# Fitting a nanobody to a DUF7683 domain-containing protein

How can a binder cover a surface where acidic side chains, which favor water, lie among aromatic and aliphatic ones, which favor burial? This site on a DUF7683 domain-containing protein poses that problem to a nanobody's three binding loops, CDR1, CDR2 and CDR3.

Target sequence: MKIIRVLEVWEKGMEGGFVGTLPLSNELPLDFLYSLFAAEQDKPDPEMKLSYLLDEARLEALQPFVEQAVDFSQFDYILSAHGVPDYE

Starting nanobody: ELQLVESGGGLVQAGGSLTVSCAASGFTISRYYMGWSRQAPGKERELVAGITPVGYTFYADTVKGRFTISRDNAKNTLYLQMNSLKPEDTAMYYCARLSLSRGGGYITAYYWGQGTQVTVSG

All structures and outcomes here are computed, and none has been tested in the laboratory. Numbering runs sequentially along each chain, without an antibody scheme. Each mutant is built from and compared with the incumbent, the best design so far.

## CDR2 and the flank of CDR3

What does T52S/V54L/Y110H do to the starting nanobody? It is predicted to boost binding and becomes the incumbent. The start has no reliable placement on the target, whereas now Leu54 in CDR2 rests against target Phe18 and Thr21, and His110 in CDR3 meets target Met14. Binder Ser52 makes no lasting contact. Leucine's longer reach may help, but the three changes share the credit.

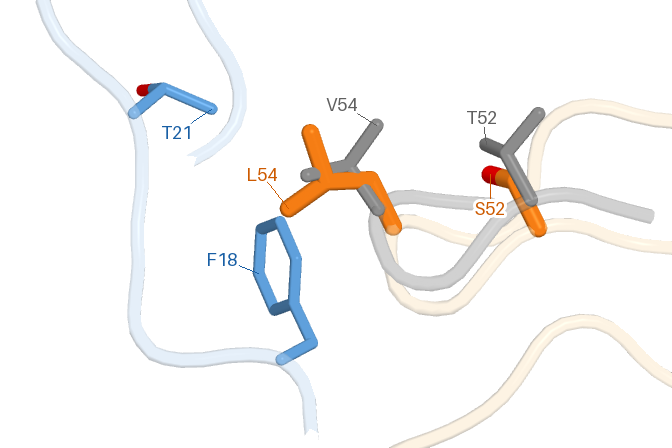
V54L and T52S with target Phe18 and Thr21, showing old side chains in gray, new ones in orange and target residues in blue. These views use one predicted model apiece and draw its polar contacts as dashes; the text counts only contacts that most of the models share.

## CDR1 and its neighboring loops

Can glutamine replace arginine in CDR1, as R31Q? Predicted binding diminishes sharply. Binder Arg31 forms a salt bridge with target Glu11, lies against Gly17 and hydrogen-bonds to the backbone of Phe18. The mutant has no dependable pose, plausibly because a shorter, neutral side chain cannot supply the charge pairing.

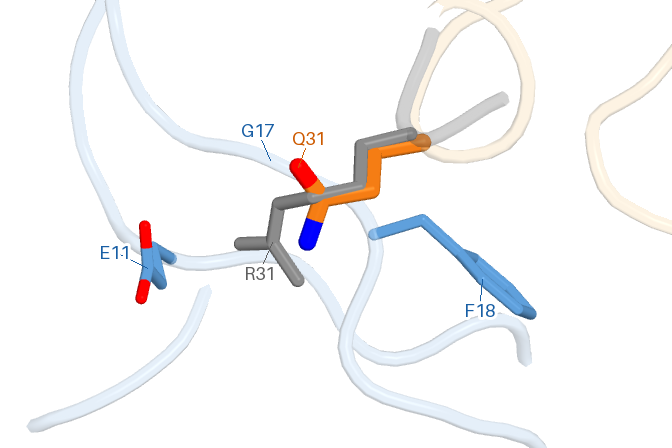
R31Q with target Glu11, Gly17 and Phe18.

How does R102Y in CDR3 fare? It is predicted to diminish binding. Binder Arg102 pairs with target Glu40, and with tyrosine there the nanobody's placement becomes uncertain. Losing a positive charge beside an acid is a likely cause.

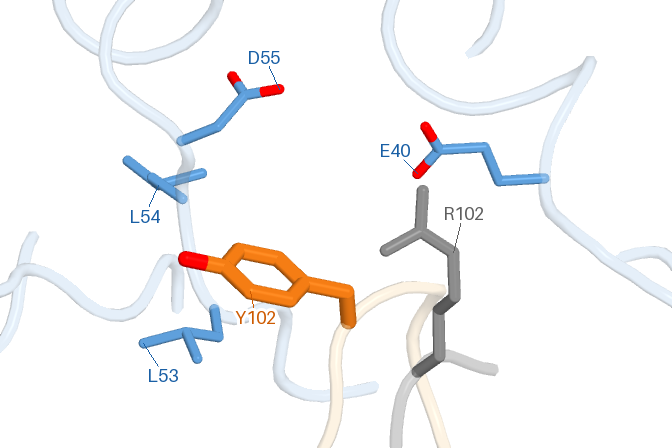
R102Y with target Glu40, Leu53, Leu54 and Asp55.

What follows from P53W in CDR2? Modelled binding is greatly diminished. Binder Pro53 nestles against target Trp10 and Phe18, while the mutant finds no convincing fit. Tryptophan may be too bulky here, and removing proline may also loosen the loop.

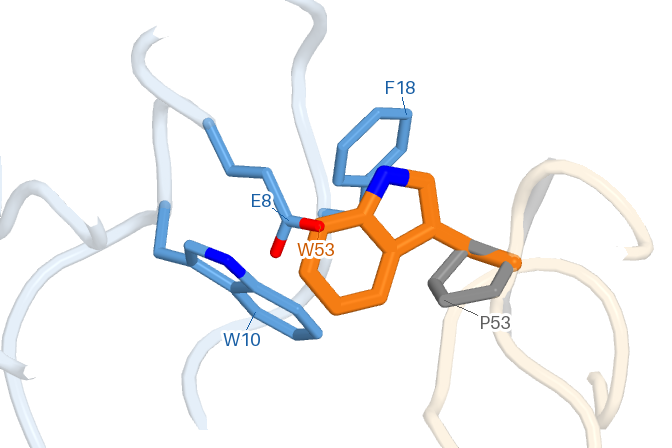
P53W overlaid on the earlier pose, with target Glu8, Trp10 and Phe18.

What if all three loops change, in R31H/P53V/H110M? This is predicted to diminish binding severely. The changes replace the binder's partners for target Glu11, the Trp10 and Phe18 rings, and Met14, respectively. No clear pose emerges, and the cost cannot be divided among them.

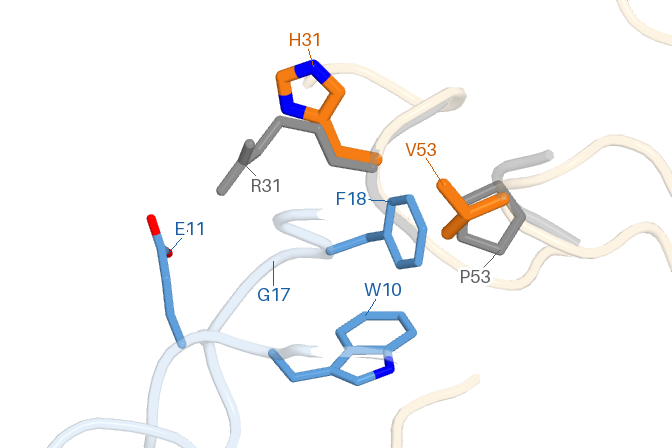
R31H and P53V overlaid on the earlier pose, with target Trp10, Glu11, Gly17 and Phe18.

How does CDR1 respond to R31S/Y33L? Expected binding falls steeply. In the incumbent, Tyr33 hydrogen-bonds to target Glu8 and leans on Trp10. Leucine lacks the hydroxyl for that bond, and serine lacks the charge of binder Arg31. Either could explain why the mutant cannot be placed reliably.

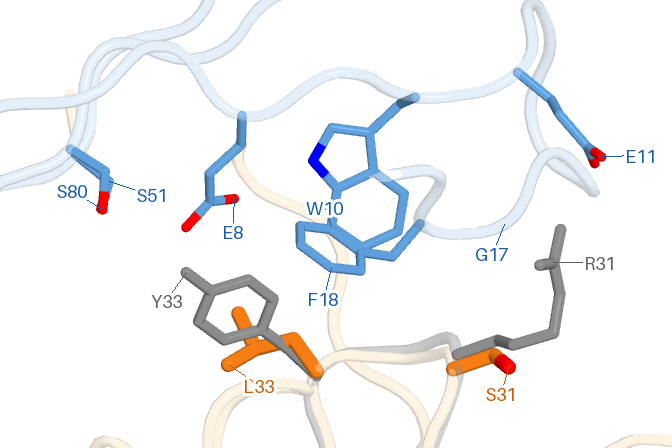
R31S/Y33L overlaid on the earlier pose, with target residues including Glu8, Trp10, Glu11 and Phe18.

And R31M/G104Y/Y111G, spanning CDR1 and CDR3? A large loss of binding is predicted, with no settled pose. Methionine keeps much of arginine's length but cannot form its salt bridge, and glycine removes binder Tyr111's hydrogen bond and packing with target Glu15. Binder Gly104 only grazes target Leu50, Ser51 and Tyr52, though a ring there might crowd them.

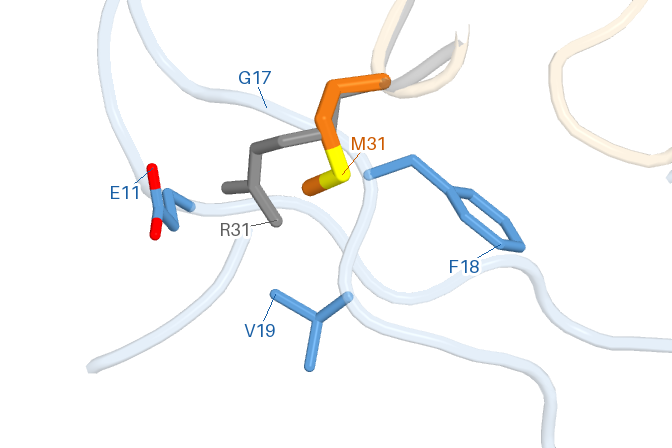
R31M overlaid on the earlier pose, with target Glu11, Gly17, Phe18 and Val19.

## CDR3 and the aromatic contacts

What comes of S99H in CDR3? It is predicted to boost binding, and is carried forward. Binder Ser99 has no stable partner, but His99 reaches target Met14, whose flexible, nonpolar side chain can suit a ring. Binder Tyr33 and the Gly105 backbone also gain hydrogen bonds to target Ser51. These gains apparently outweigh the loss of binder Arg102's salt bridge to target Glu40.

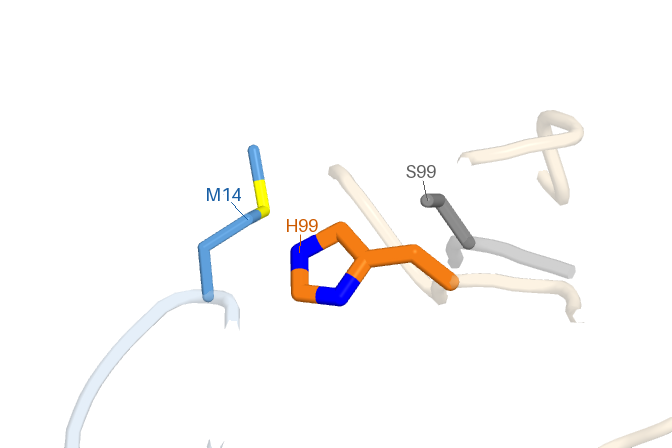
S99H with target Met14.

Where does L100F/R102Y/T108E take CDR3? Computed binding diminishes markedly. Binder Leu100 touches target Ser51, Tyr52, Leu53 and Ile78, of which Phe100 keeps Ser51 and Ile78. Tyr102 replaces a now unengaged binder arginine and meets target Leu53 and Asp55, while binder position 108 stays without steady contact. The Gly105 backbone loses its bond to target Ser51. A more negative loop may suit this acidic surface poorly, but no change is isolated.

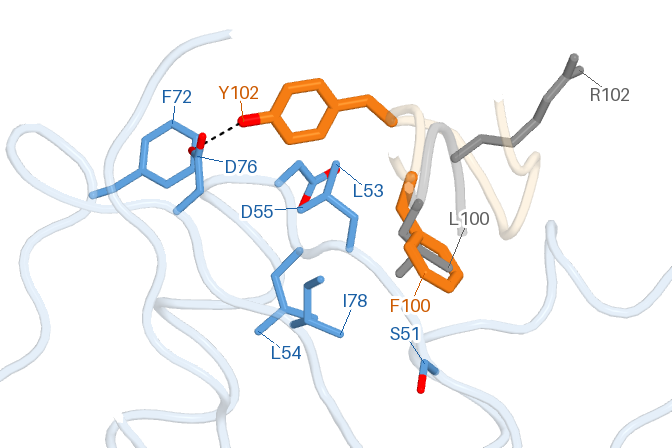
L100F and R102Y with target residues including Ser51, Leu53, Asp55 and Ile78.

Can Y32W/Y33K/Y56N substitute for three tyrosines in CDR1 and CDR2? The mutant is predicted to diminish binding greatly. Binder Tyr32 hydrogen-bonds to the target's Glu15 backbone and covers Gly16 and Gly17. Binder Tyr33 bonds to target Glu8 and Ser51, and binder Tyr56 to target His82. Without these tyrosines no trustworthy pose remains, suggesting that at least one matters.

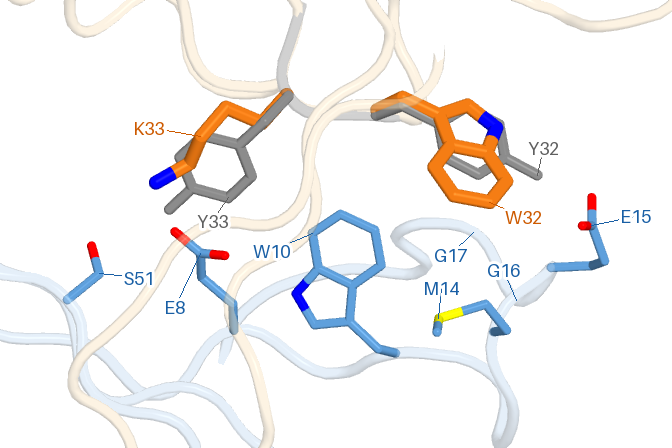
Y32W and Y33K overlaid on the earlier pose, with target residues including Glu8, Trp10, Glu15 and Ser51.

What about R31G/L54F/Y111N, with one change per loop? Predicted binding drops far below the incumbent's, and the pose is unresolved. Glycine removes the charge facing target Glu11, phenylalanine adds bulk by Phe18 and Thr21, and asparagine may be too short to reach Glu15. Given R31Q, the missing arginine alone could suffice.

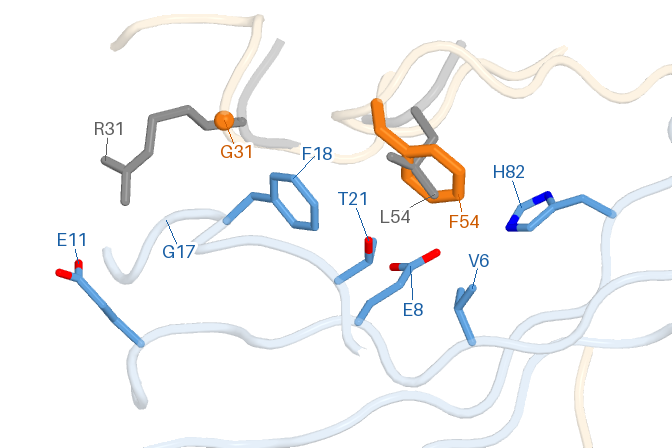
L54F and R31G with target residues including Glu11, Phe18 and Thr21.

## The CDR3 tip and the CDR2 edge

What happens with L100F/Y106R in CDR3? The pair is predicted to boost binding, making this mutant the incumbent. Binder Tyr106 has no steady contact, whereas Arg106 forms a salt bridge with target Asp42. Binder Arg102 also bridges to target Glu40 and Asp55, although binder Tyr33 loses its bond to target Ser51. Phe100 again gives up target Tyr52 and Leu53, so charge pairing is a plausible explanation, but neither change is tested alone.

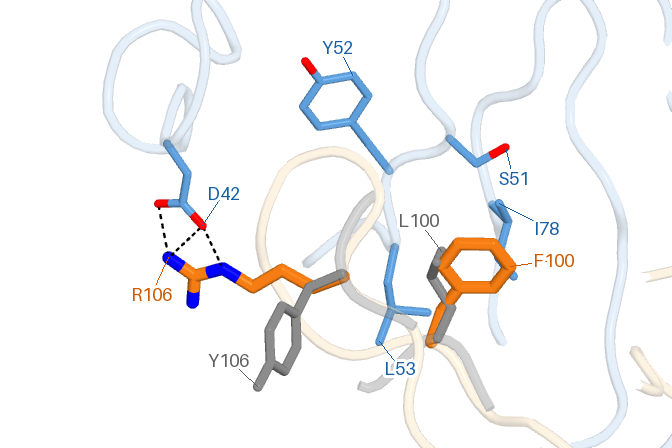
L100F/Y106R with target Asp42, Ser51, Tyr52, Leu53 and Ile78.

How does R31V/L54H/S101E compare? It strongly diminishes modelled binding and leaves no credible pose. Valine cannot pair with target Glu11, and histidine brings polarity to the contact with Phe18 and Thr21. Binder Ser101 only brushes target Leu53, but glutamate there may be repelled by the target's acids.

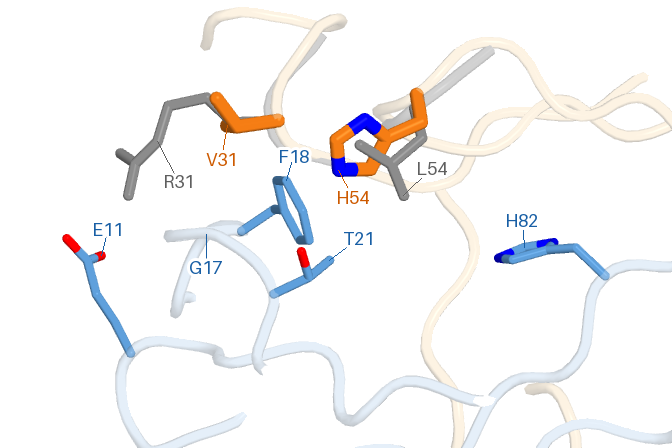
L54H and R31V overlaid on the earlier pose, with target residues including Glu11, Phe18 and Thr21.

What is the effect of Y33L/G104N? Binding is predicted to diminish substantially. Binder Leu33 loses tyrosine's bond to target Glu8 and scarcely reaches Trp10. Binder Asn104 touches target Glu40 without glycine's backbone hydrogen bond, and binder Arg102 loses its salt bridges. Glycine may permit a turn that aligns the tip, though either change could be responsible.

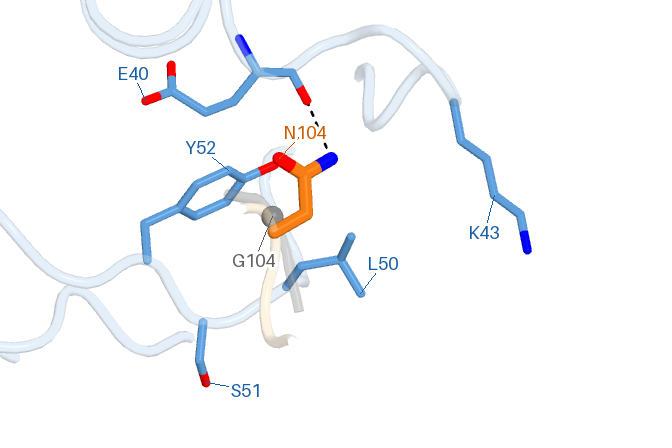
G104N with target Glu40, Lys43, Leu50, Ser51 and Tyr52.

Does I107L, an exchange of isomers in CDR3, matter? It does, diminishing predicted binding. Neither side chain holds a target contact, so direct packing offers no explanation. Binder Arg102 nevertheless parts from target Glu40 and Asp55, perhaps because different branching reshapes the loop.

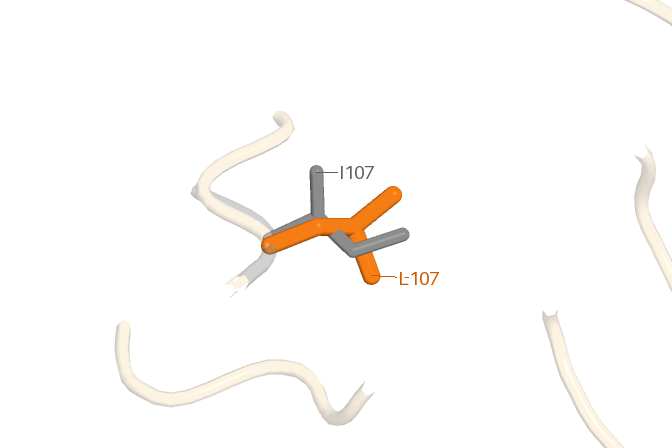
I107L, with no target residue near enough to draw.

What does L54V/G104L bring? A steep decline in binding is predicted. Binder Val54 keeps target Phe18 but loses Thr21, and binder Leu104 merely skims target Glu40, without the backbone bond. Binder Arg102 trades target Glu40 and Asp55 for Asp76. Both the shorter CDR2 side chain and a disturbed CDR3 tip may contribute.

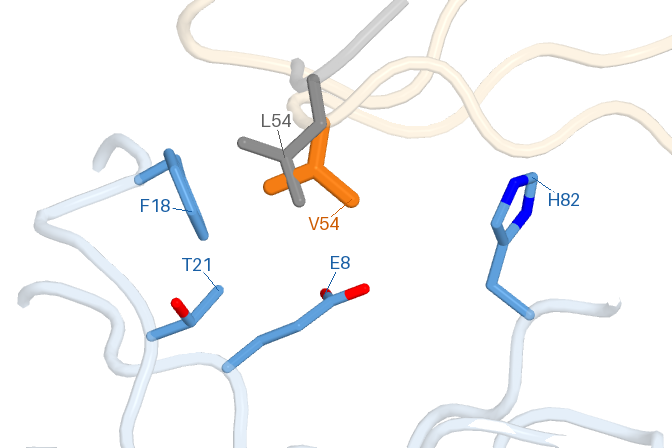
L54V with target Glu8, Phe18, Thr21 and His82.

## The whole interface

The best design carries T52S/V54L/S99H/L100F/Y106R/Y110H. It has a confidently modelled interface and is predicted to bind far better than the start.

Final nanobody: ELQLVESGGGLVQAGGSLTVSCAASGFTISRYYMGWSRQAPGKERELVAGISPLGYTFYADTVKGRFTISRDNAKNTLYLQMNSLKPEDTAMYYCARLHFSRGGGRITAHYWGQGTQVTVSG

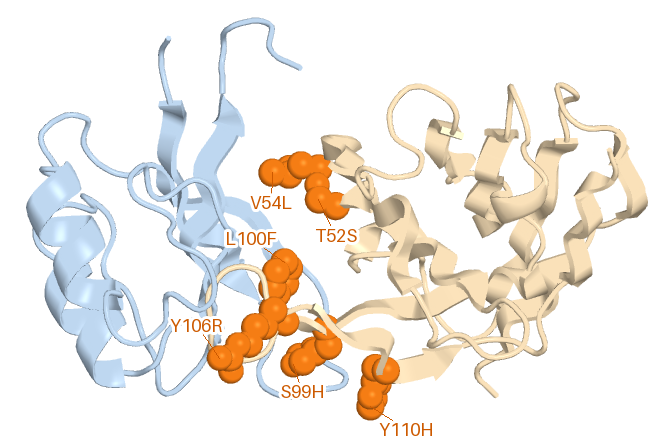
The final complex, with the target pale blue, the binder pale orange and side chains that differ from the start as orange spheres.

The predictions favor positive charges facing the target's acids: binder Arg31 at Glu11, Arg97 at Glu15, Arg102 at Glu40 and Asp55 (despite nearby target Arg58), and Arg106 at Asp42. Single changes support arginine at 31 and 102, while position 97 is untested. Binder tyrosines 32, 33 and 111 combine packing with hydrogen bonds around target Glu8 and Glu15.

For the nonpolar patches, the favored binder sets compact Pro53 against target Trp10 and Phe18, Leu54 against Phe18 and Thr21, histidines 99 and 110 against Met14, and a hydrophobic residue at 100 against Ile78. Its glycines 103 to 105 offer backbone hydrogen bonds to target Glu40 and Ser51.

The predictions argue against removing binder Arg31 or putting a bulky residue at 53. Less directly, they disfavor replacing binder Tyr33 or Gly104 and adding acids to CDR3. Even binder Ile107, with no steady target contact, appears worth keeping.